Designing a minibinder for the response regulator PhoB

The surface that this binder covers on PhoB, a phosphate regulon response regulator from Sphingobacteriaceae, consists of one helix, the start of another and the neighbouring loops. It mixes hydrophobic side chains with several charged ones. All structures and binding effects described here come from computation, and none was measured in a laboratory.

Target sequence: MKRTNILVIEDDHAIRDIVSYVLWSEGYDVLTCDTLEPLEQIAACRPELIVLDEWINAREGTMLCKEIKKIHQLARVPVIILSTASDIEQIALSCKADGFVHKPFDVDVLLAEIKKCLTKNADAISHQ

Starting binder: DEELKKKIIDALAEASDEIRDDDDDIDFEEINSLVEEIEDAKGDDVEKVKEIAKDFLKLLLEARIKKKEKKQ

Predicted starting complex, target first:
């Protein structure tokens, strides 16, 4: 039985581990990294969805989101941005993110956004 | 499965220590109660651990946002 592969990019160890456990318990395969990983290593993970914290280390998540969308192997992978910003929708549009979740969040909100993005991506592939 | 439970317990304990060091608006008795509930979850009670982790994640996120606002 194949589980959807989700990559969580979050530099906070505790948040990363808790999010990973909840997603795993919901039936996902979860991989994690901080922002220090090369994009080639991210592509090698073959993620089917990426959850990205906007404020990771010394780099903004929007910059990483833009770079992910430029990589052929990753351009069609949905990206969800986690942010405290009141203008998160404009931020998501600027980096071509596929979804967003405002922090602080109930994890059920994140789970719903993941399902929404995965369904939308599957529909896009079938209408190609 | 037991490795994942250990990882979540370690993550909660580390986060509890960080919250305690800053401002104590967050009730660490509440955090300790959540950790005890996970430790008391026996066998493969994945659903109970998941629900506790959801509650703790929200508290942790709120604490980290509050910590960031104070530094500014």
């Amino acid at each position: 039985m194949k589980r959807t592969n989700i990559l969580v990019i979050e530099d906070d160890h505790a948040i990363r581990d808790i999010v990973s456990y909840v997603l795993w318990s919901e039936g996902y395969d979860v991989l994690t990294c901080d922002t220090l990983e090369p994009l080639e290593q991210i592509a090698a993970c073959r993620p089917e969805l990426i959850v990205l914290d906007e404020w990771i280390n010394a780099r903004e998540g929007t910059m990483l989101c833009k770079e992910i969308k430029k990589i052929h192997q990753l351009a069609r992978v949905p990206v969800i941005i986690l942010s405290t910003a009141s203008d998160i929708e404009q931020i998501a549009l600027s980096c071509k993110a596929d979804g967003f979740v405002h922090k602080p969040f109930d994890v059920d909100v994140l789970l719903a956004e993941i399902k929404k993005c995965l369904t939308k991506n599957a529909d896009a592939i079938s209408h190609q | 499965d037991e490795e994942l439970k250990k990882k979540i317990i370690d993550a909660l304990a580390e986060a509890s220590d960080e919250i305690r060091d800053d401002d104590d608006d967050i009730d660490f008795e509440e955090i300790n109660s959540l950790v005890e509930e996970i430790e008391d979850a026996k066998g493969d009670d994945v659903e109970k651990v998941k629900e506790i982790a959801k509650d703790f994640l929200k508290l942790l996120l709120e604490a980290r946002i509050k910590k960031k606002e104070k530094k500014q």

The 72-residue binder meets this surface with its first and third helices. Mutations always refer to the binder. Each design is made from, and compared with, the current lead, initially the starting sequence.

1. Is I8L/F56L predicted to be tolerated without loss of affinity? Yes, with affinity about unchanged. Leu8 lies against target Ile18 and Tyr21, as isoleucine did. The smaller Leu56 loses touch with target Ile18, while binder Ala11 gains contact with target Asp17. Neither mutation is kept.

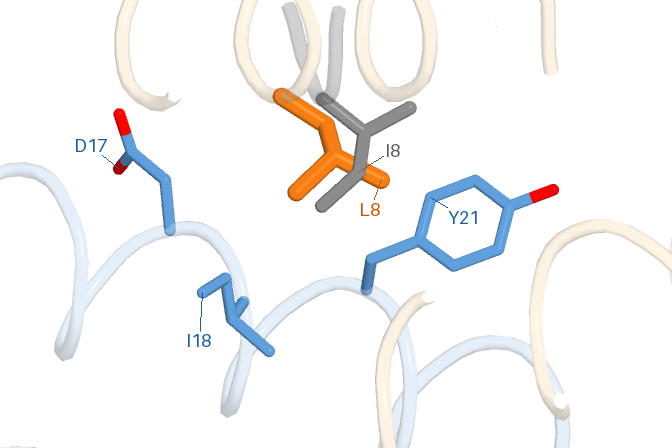
I8L beside target Asp17, Ile18 and Tyr21, with the old side chain gray, the new one orange and target residues blue. Dashes in these pictures mark polar contacts in a single prediction; a bond that most other predictions lack is treated as absent in the text.

2. Can I8R/K54E/L57Y/E62N be regarded as beneficial for engaging the target? No, it is predicted to be highly detrimental. No reliable binding arrangement emerges, so explanations are inferences. Arg8 brings charge to a hydrophobic contact, Glu54 puts an acid where lysine paired with target Asp108, and Tyr57 may crowd the patch around target Ile18 and Val19.

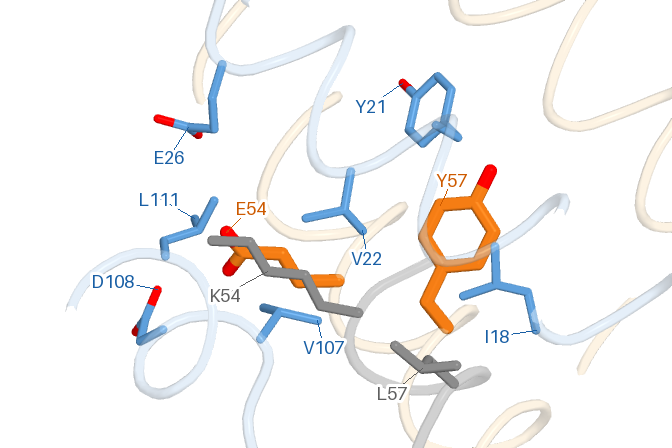
L57Y and K54E, with target Ile18, Val22, Val107 and Asp108.

3. What happens to predicted binding with L4F/K54Y/F56L/R64K? It weakens. Phe4 keeps target Tyr21 but loses Trp24. Tyr54 still rests on target Val22 and Val107, but the salt bridge to Asp108 is gone. Lys64 touches target Asp12 without arginine's salt bridge, and Leu56 retains target Ile18. A new bridge from binder Lys58 to target Asp106 apparently cannot compensate.

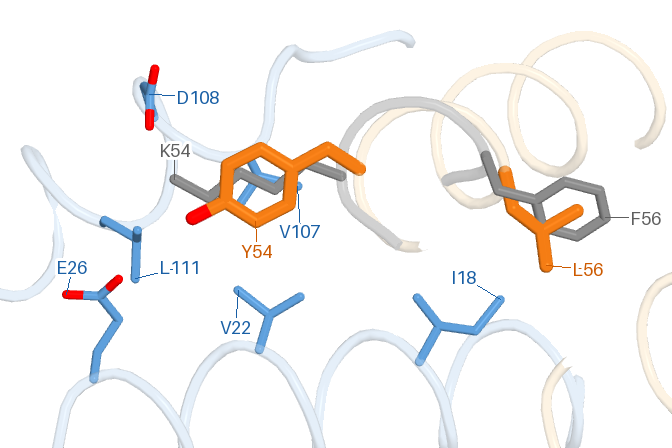
K54Y and F56L, with target Ile18, Val22, Val107 and Asp108.

4. Is there any binding penalty from K54W/R64N? Yes, a penalty is predicted. Trp54 preserves the contacts with target Val22 and Val107, and Asn64 hydrogen-bonds to target Asp12, but both original salt bridges disappear. Binder Lys68 also comes near the like-charged target Lys103. Bulk and a neutral hydrogen bond seem poor substitutes for the charge pairs.

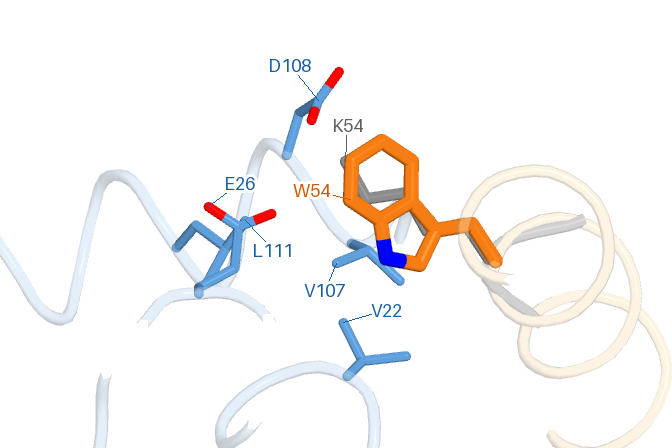
K54W, with target Val22, Val107 and Asp108.

5. Does predicted affinity hold up under K7Q/E62R? Yes, it is essentially unchanged. Gln7 only grazes target Asp17, as lysine did, and Arg62 leans on target Pro104 just as glutamate did. That contact appears indifferent to charge. The current lead stays.

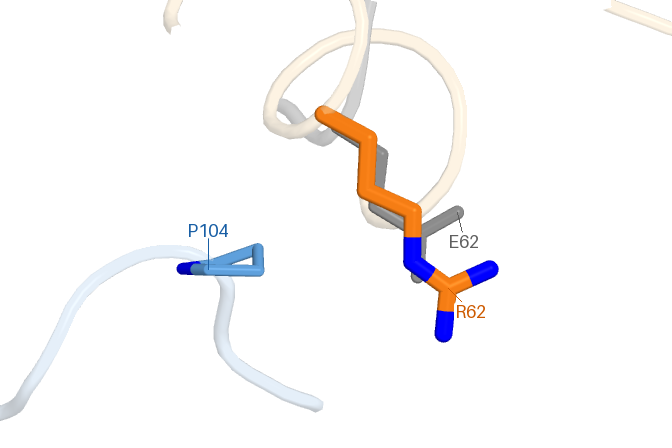
E62R beside target Pro104.

6. Does F56R/L61F count as beneficial in the model? No, it is strongly detrimental, and the binder cannot be placed with confidence. Phe56 lay against target Ile18, and Leu61 fitted among target Ile15, Pro104 and Phe105. A charge at the first site or a rigid ring at the second could disrupt this hydrophobic packing.

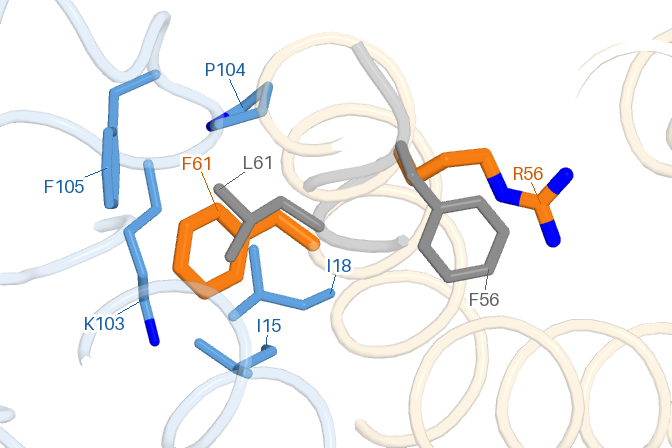
L61F and F56R, with target Ile15, Ile18, Pro104 and Phe105.

7. What becomes of binding with D1S/K5L/I8L/E36D? It is predicted to improve, and this design becomes the current lead. Leu5 packs against target Tyr21, where lysine made no lasting contact, and binder Lys7 now rests on target Asp17. Leu8 keeps isoleucine's partners, Ser1 only brushes target Trp24, and Asp36 is away from the interface. Leu5 is a plausible contributor, though it is not tested alone.

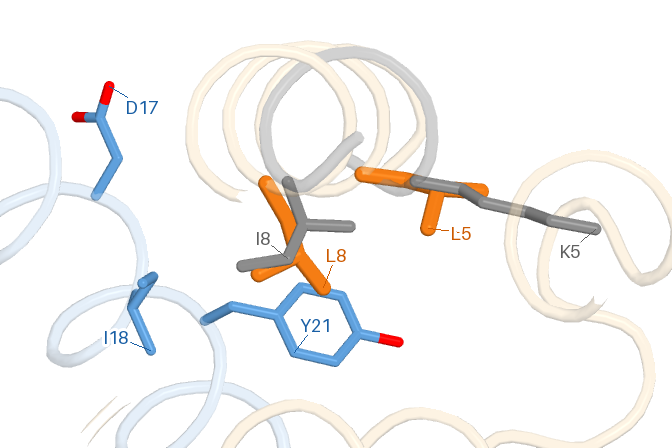
I8L and K5L, with target Asp17, Ile18 and Tyr21.

8. Does L57R/L60F carry a binding penalty? Yes, a large one is predicted, with no dependable model of the complex. Leu57 sat among target Ile15, Ile18, Val19, Phe105 and Val107, where burying a charge should be costly. Phe60 may also be too bulky for leucine's place against target Ala14 and Ile15.

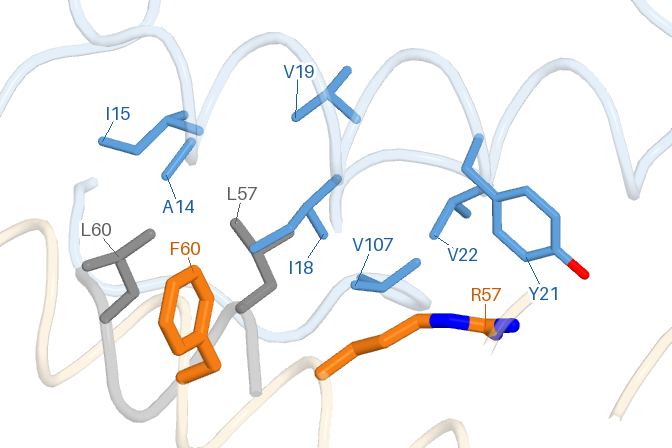
L57R and L60F, with target Ala14, Ile15, Ile18, Val19 and Val107.

9. Is K7E/K50L/L57V/R64H tolerated without loss of affinity? No, predicted affinity falls sharply. The shorter Val57 no longer reaches target Ile15 or Phe105. Leu50 and His64 give up the salt bridges to target Glu26 and Asp12, respectively. Glu7 shifts from target Asp17 to Tyr21, and binder Leu5, Leu8 and Ala11 each lose a contact. The damage is too widespread to assign to one mutation.

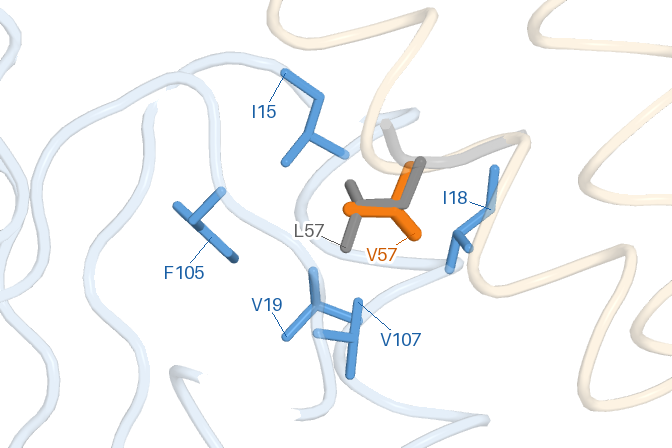
L57V, with target Ile15, Ile18, Val19, Phe105 and Val107.

10. Can L4Y/L12I be regarded as beneficial? Yes, it is predicted to help, and both mutations enter the current lead. In the preceding lead, Leu4 touched only target Trp24, whereas Tyr4 spans Ser20, Tyr21 and Trp24. Ile12 keeps leucine's contact with target Ile18. The broader aromatic packing probably explains the gain, although the two mutations are not separated.

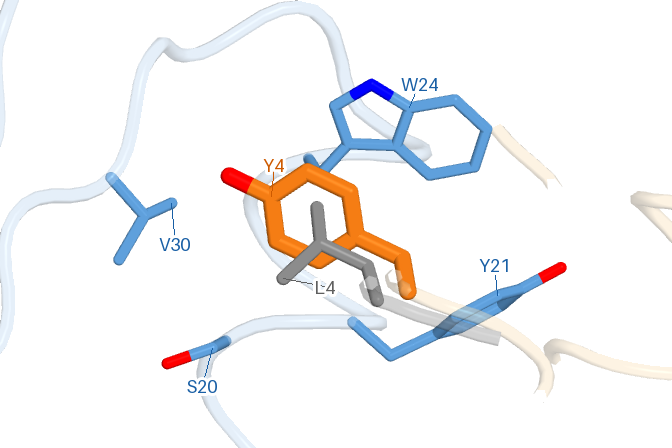
L4Y, with target Ser20, Tyr21 and Trp24.

11. What happens if we go with L5H/I12F/K50E/R64Q? Predicted binding gets weaker. His5 loses target Tyr21, while Phe12 holds on to target Ile18. Glu50 hydrogen-bonds to target Ser25 but faces Glu26 with a like charge instead of a salt bridge. Gln64 trades the bridge to target Asp12 for a hydrogen bond to Lys103. The new polar contacts seem not to repay these losses.

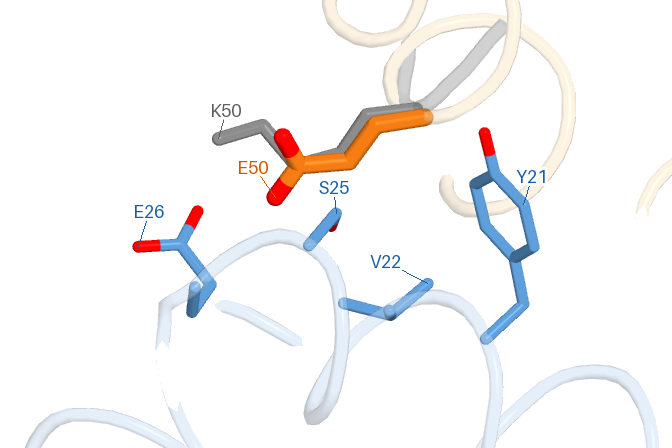
K50E, with target Val22, Ser25 and Glu26.

12. Any binding penalty from A11F/V49I/L61Q/R64Q? Yes, the predicted penalty is heavy. Phe11 loses alanine's contact with target Ala14, while Ile49 still meets target Tyr21. Gln61 hydrogen-bonds to the backbone of target Phe105 but lets go of Ile15. Gln64 bonds to target Glu10 and Lys103 in place of the Asp12 salt bridge. Added hydrogen bonds again accompany lost packing and charge pairing.

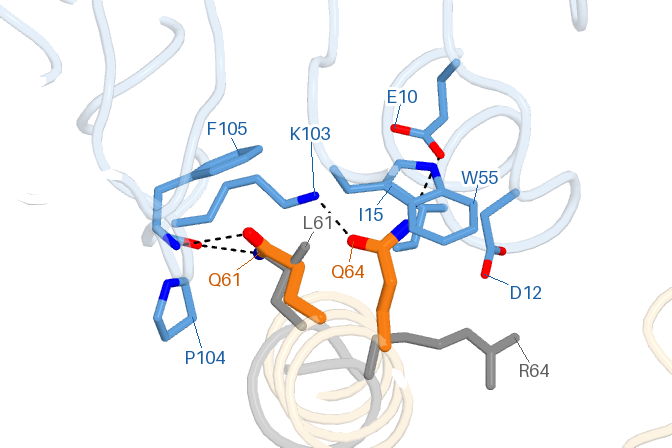
L61Q and R64Q, with target Glu10, Asp12, Ile15, Lys103, Pro104 and Phe105.

13. Is S1D/K50L tolerated? No, some affinity is predicted to be lost. Asp1 touches target Trp24 as serine did. Leu50 packs against target Val22 and Ser25 but cannot pair with Glu26. The missing salt bridge is the likelier cause, though an effect of Asp1 cannot be excluded.

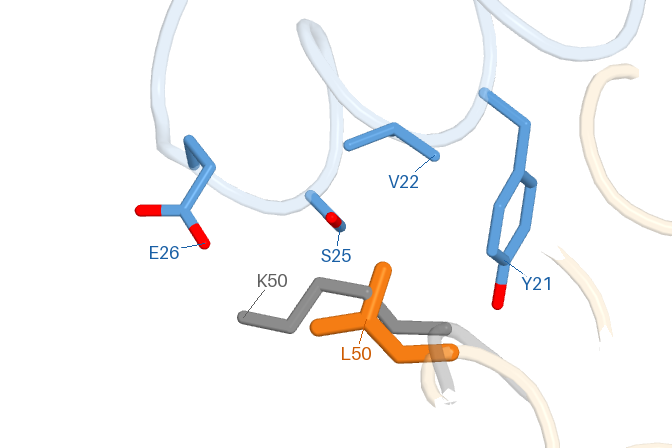
K50L, with target Val22, Ser25 and Glu26.

14. Is L8I/V46L/A53G/K54L beneficial for engaging the target? No, it is predicted to be very harmful, leaving the binder's position uncertain. Leu54 cannot form lysine's salt bridge with target Asp108, and Gly53 may destabilise the third helix. Binder Val46 and Ala53 had only marginal target contacts, and Ile8 restores a residue that served in the starting design.

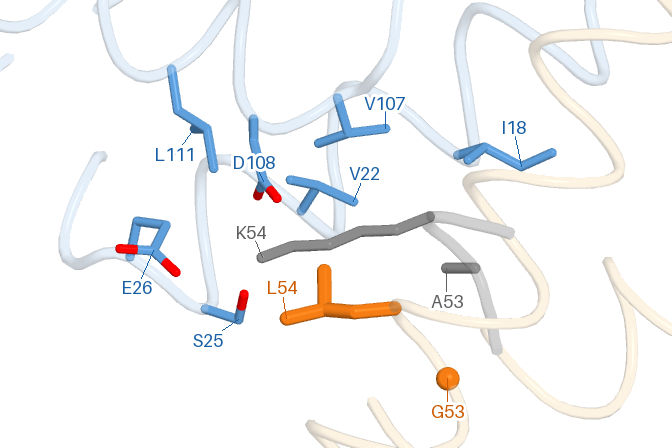
K54L and A53G, with target Ile18, Val22, Val107 and Asp108.

15. How does predicted binding respond to L57A/K71N? It weakens. Leu57 packed against target Ile15, Ile18, Val19 and Val107, whereas alanine just skims Ile18 and Val107. Position 71 makes no stable target contact with either side chain, so the loss most likely comes from underfilling this hydrophobic patch.

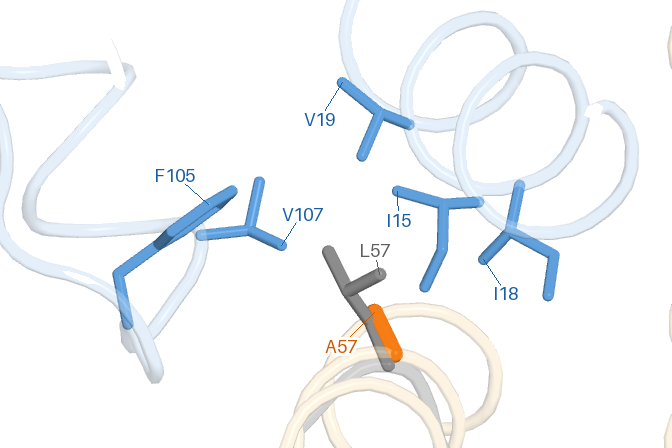
L57A, with target Ile15, Ile18, Val19 and Val107.

16. Is there a binding cost to I9A/L60Y? Yes, a cost is predicted. Tyr60 retains target Ala14 and Ile15 and adds a hydrogen bond to Asp12. Elsewhere, contacts shift: binder Tyr4, Ala11 and Leu57 lose target Ser20, Ala14 and Val19, respectively, though the last two gain other partners. The ring may disturb the fit, or Ala9, outside the interface, may weaken the binder's own packing.

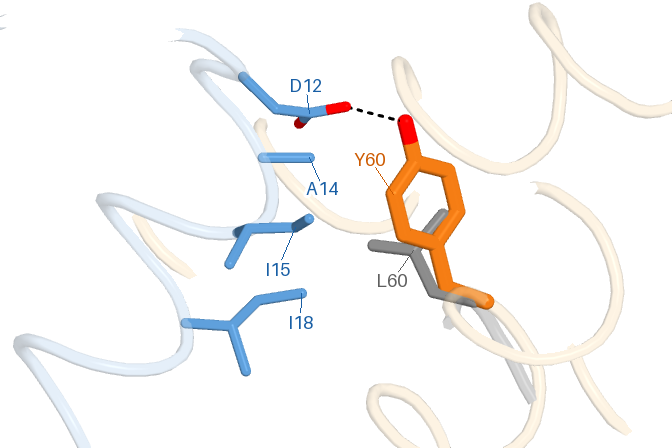
L60Y, with target Asp12, Ala14, Ile15 and Ile18.

The best design overall is design 10, which carries D1S/L4Y/K5L/I8L/L12I/E36D. It is predicted to bind far better than the start, with a confidently modelled interface.

Final binder: SEEYLKKLIDAIAEASDEIRDDDDDIDFEEINSLVDEIEDAKGDDVEKVKEIAKDFLKLLLEARIKKKEKKQ

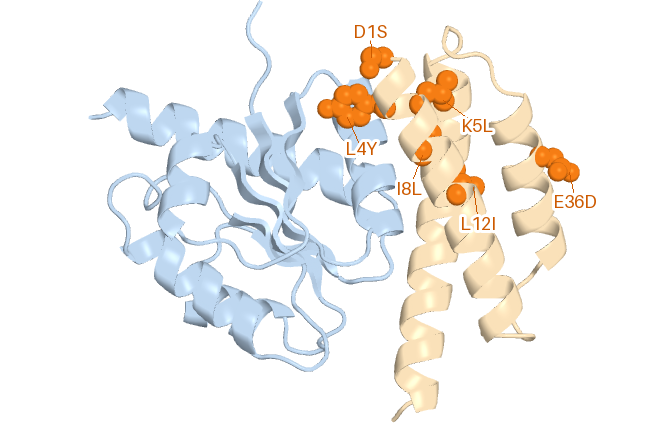
The final complex, with the target pale blue, the binder pale orange and side chains that differ from the start as orange spheres.

For this target, the predictions favor a hydrophobic centre built on binder Leu57, Leu60 and Leu61, covering target Ala14, Ile15, Ile18, Val19, Pro104, Phe105 and Val107. Leucine appears to be the right size: designs with smaller, aromatic or charged residues at 57, aromatics at 60, or phenylalanine or glutamine at 61 all fare worse.

Around that centre, they favor binder Lys50, Lys54 and Arg64, paired with target Glu26, Asp108 and Asp12, respectively. Every design replacing one of these loses predicted affinity, though always alongside other mutations. On the first helix, they favor Tyr4 and Leu5 against the target's aromatic Tyr21 and Trp24 patch, with leucine or isoleucine at 8 and 12 against target Ile18. Positions 7 and 62 look more permissive. The changes to avoid are burying charge in the centre, placing acids opposite the target's acids, and giving up a salt bridge or close packing for a neutral hydrogen bond.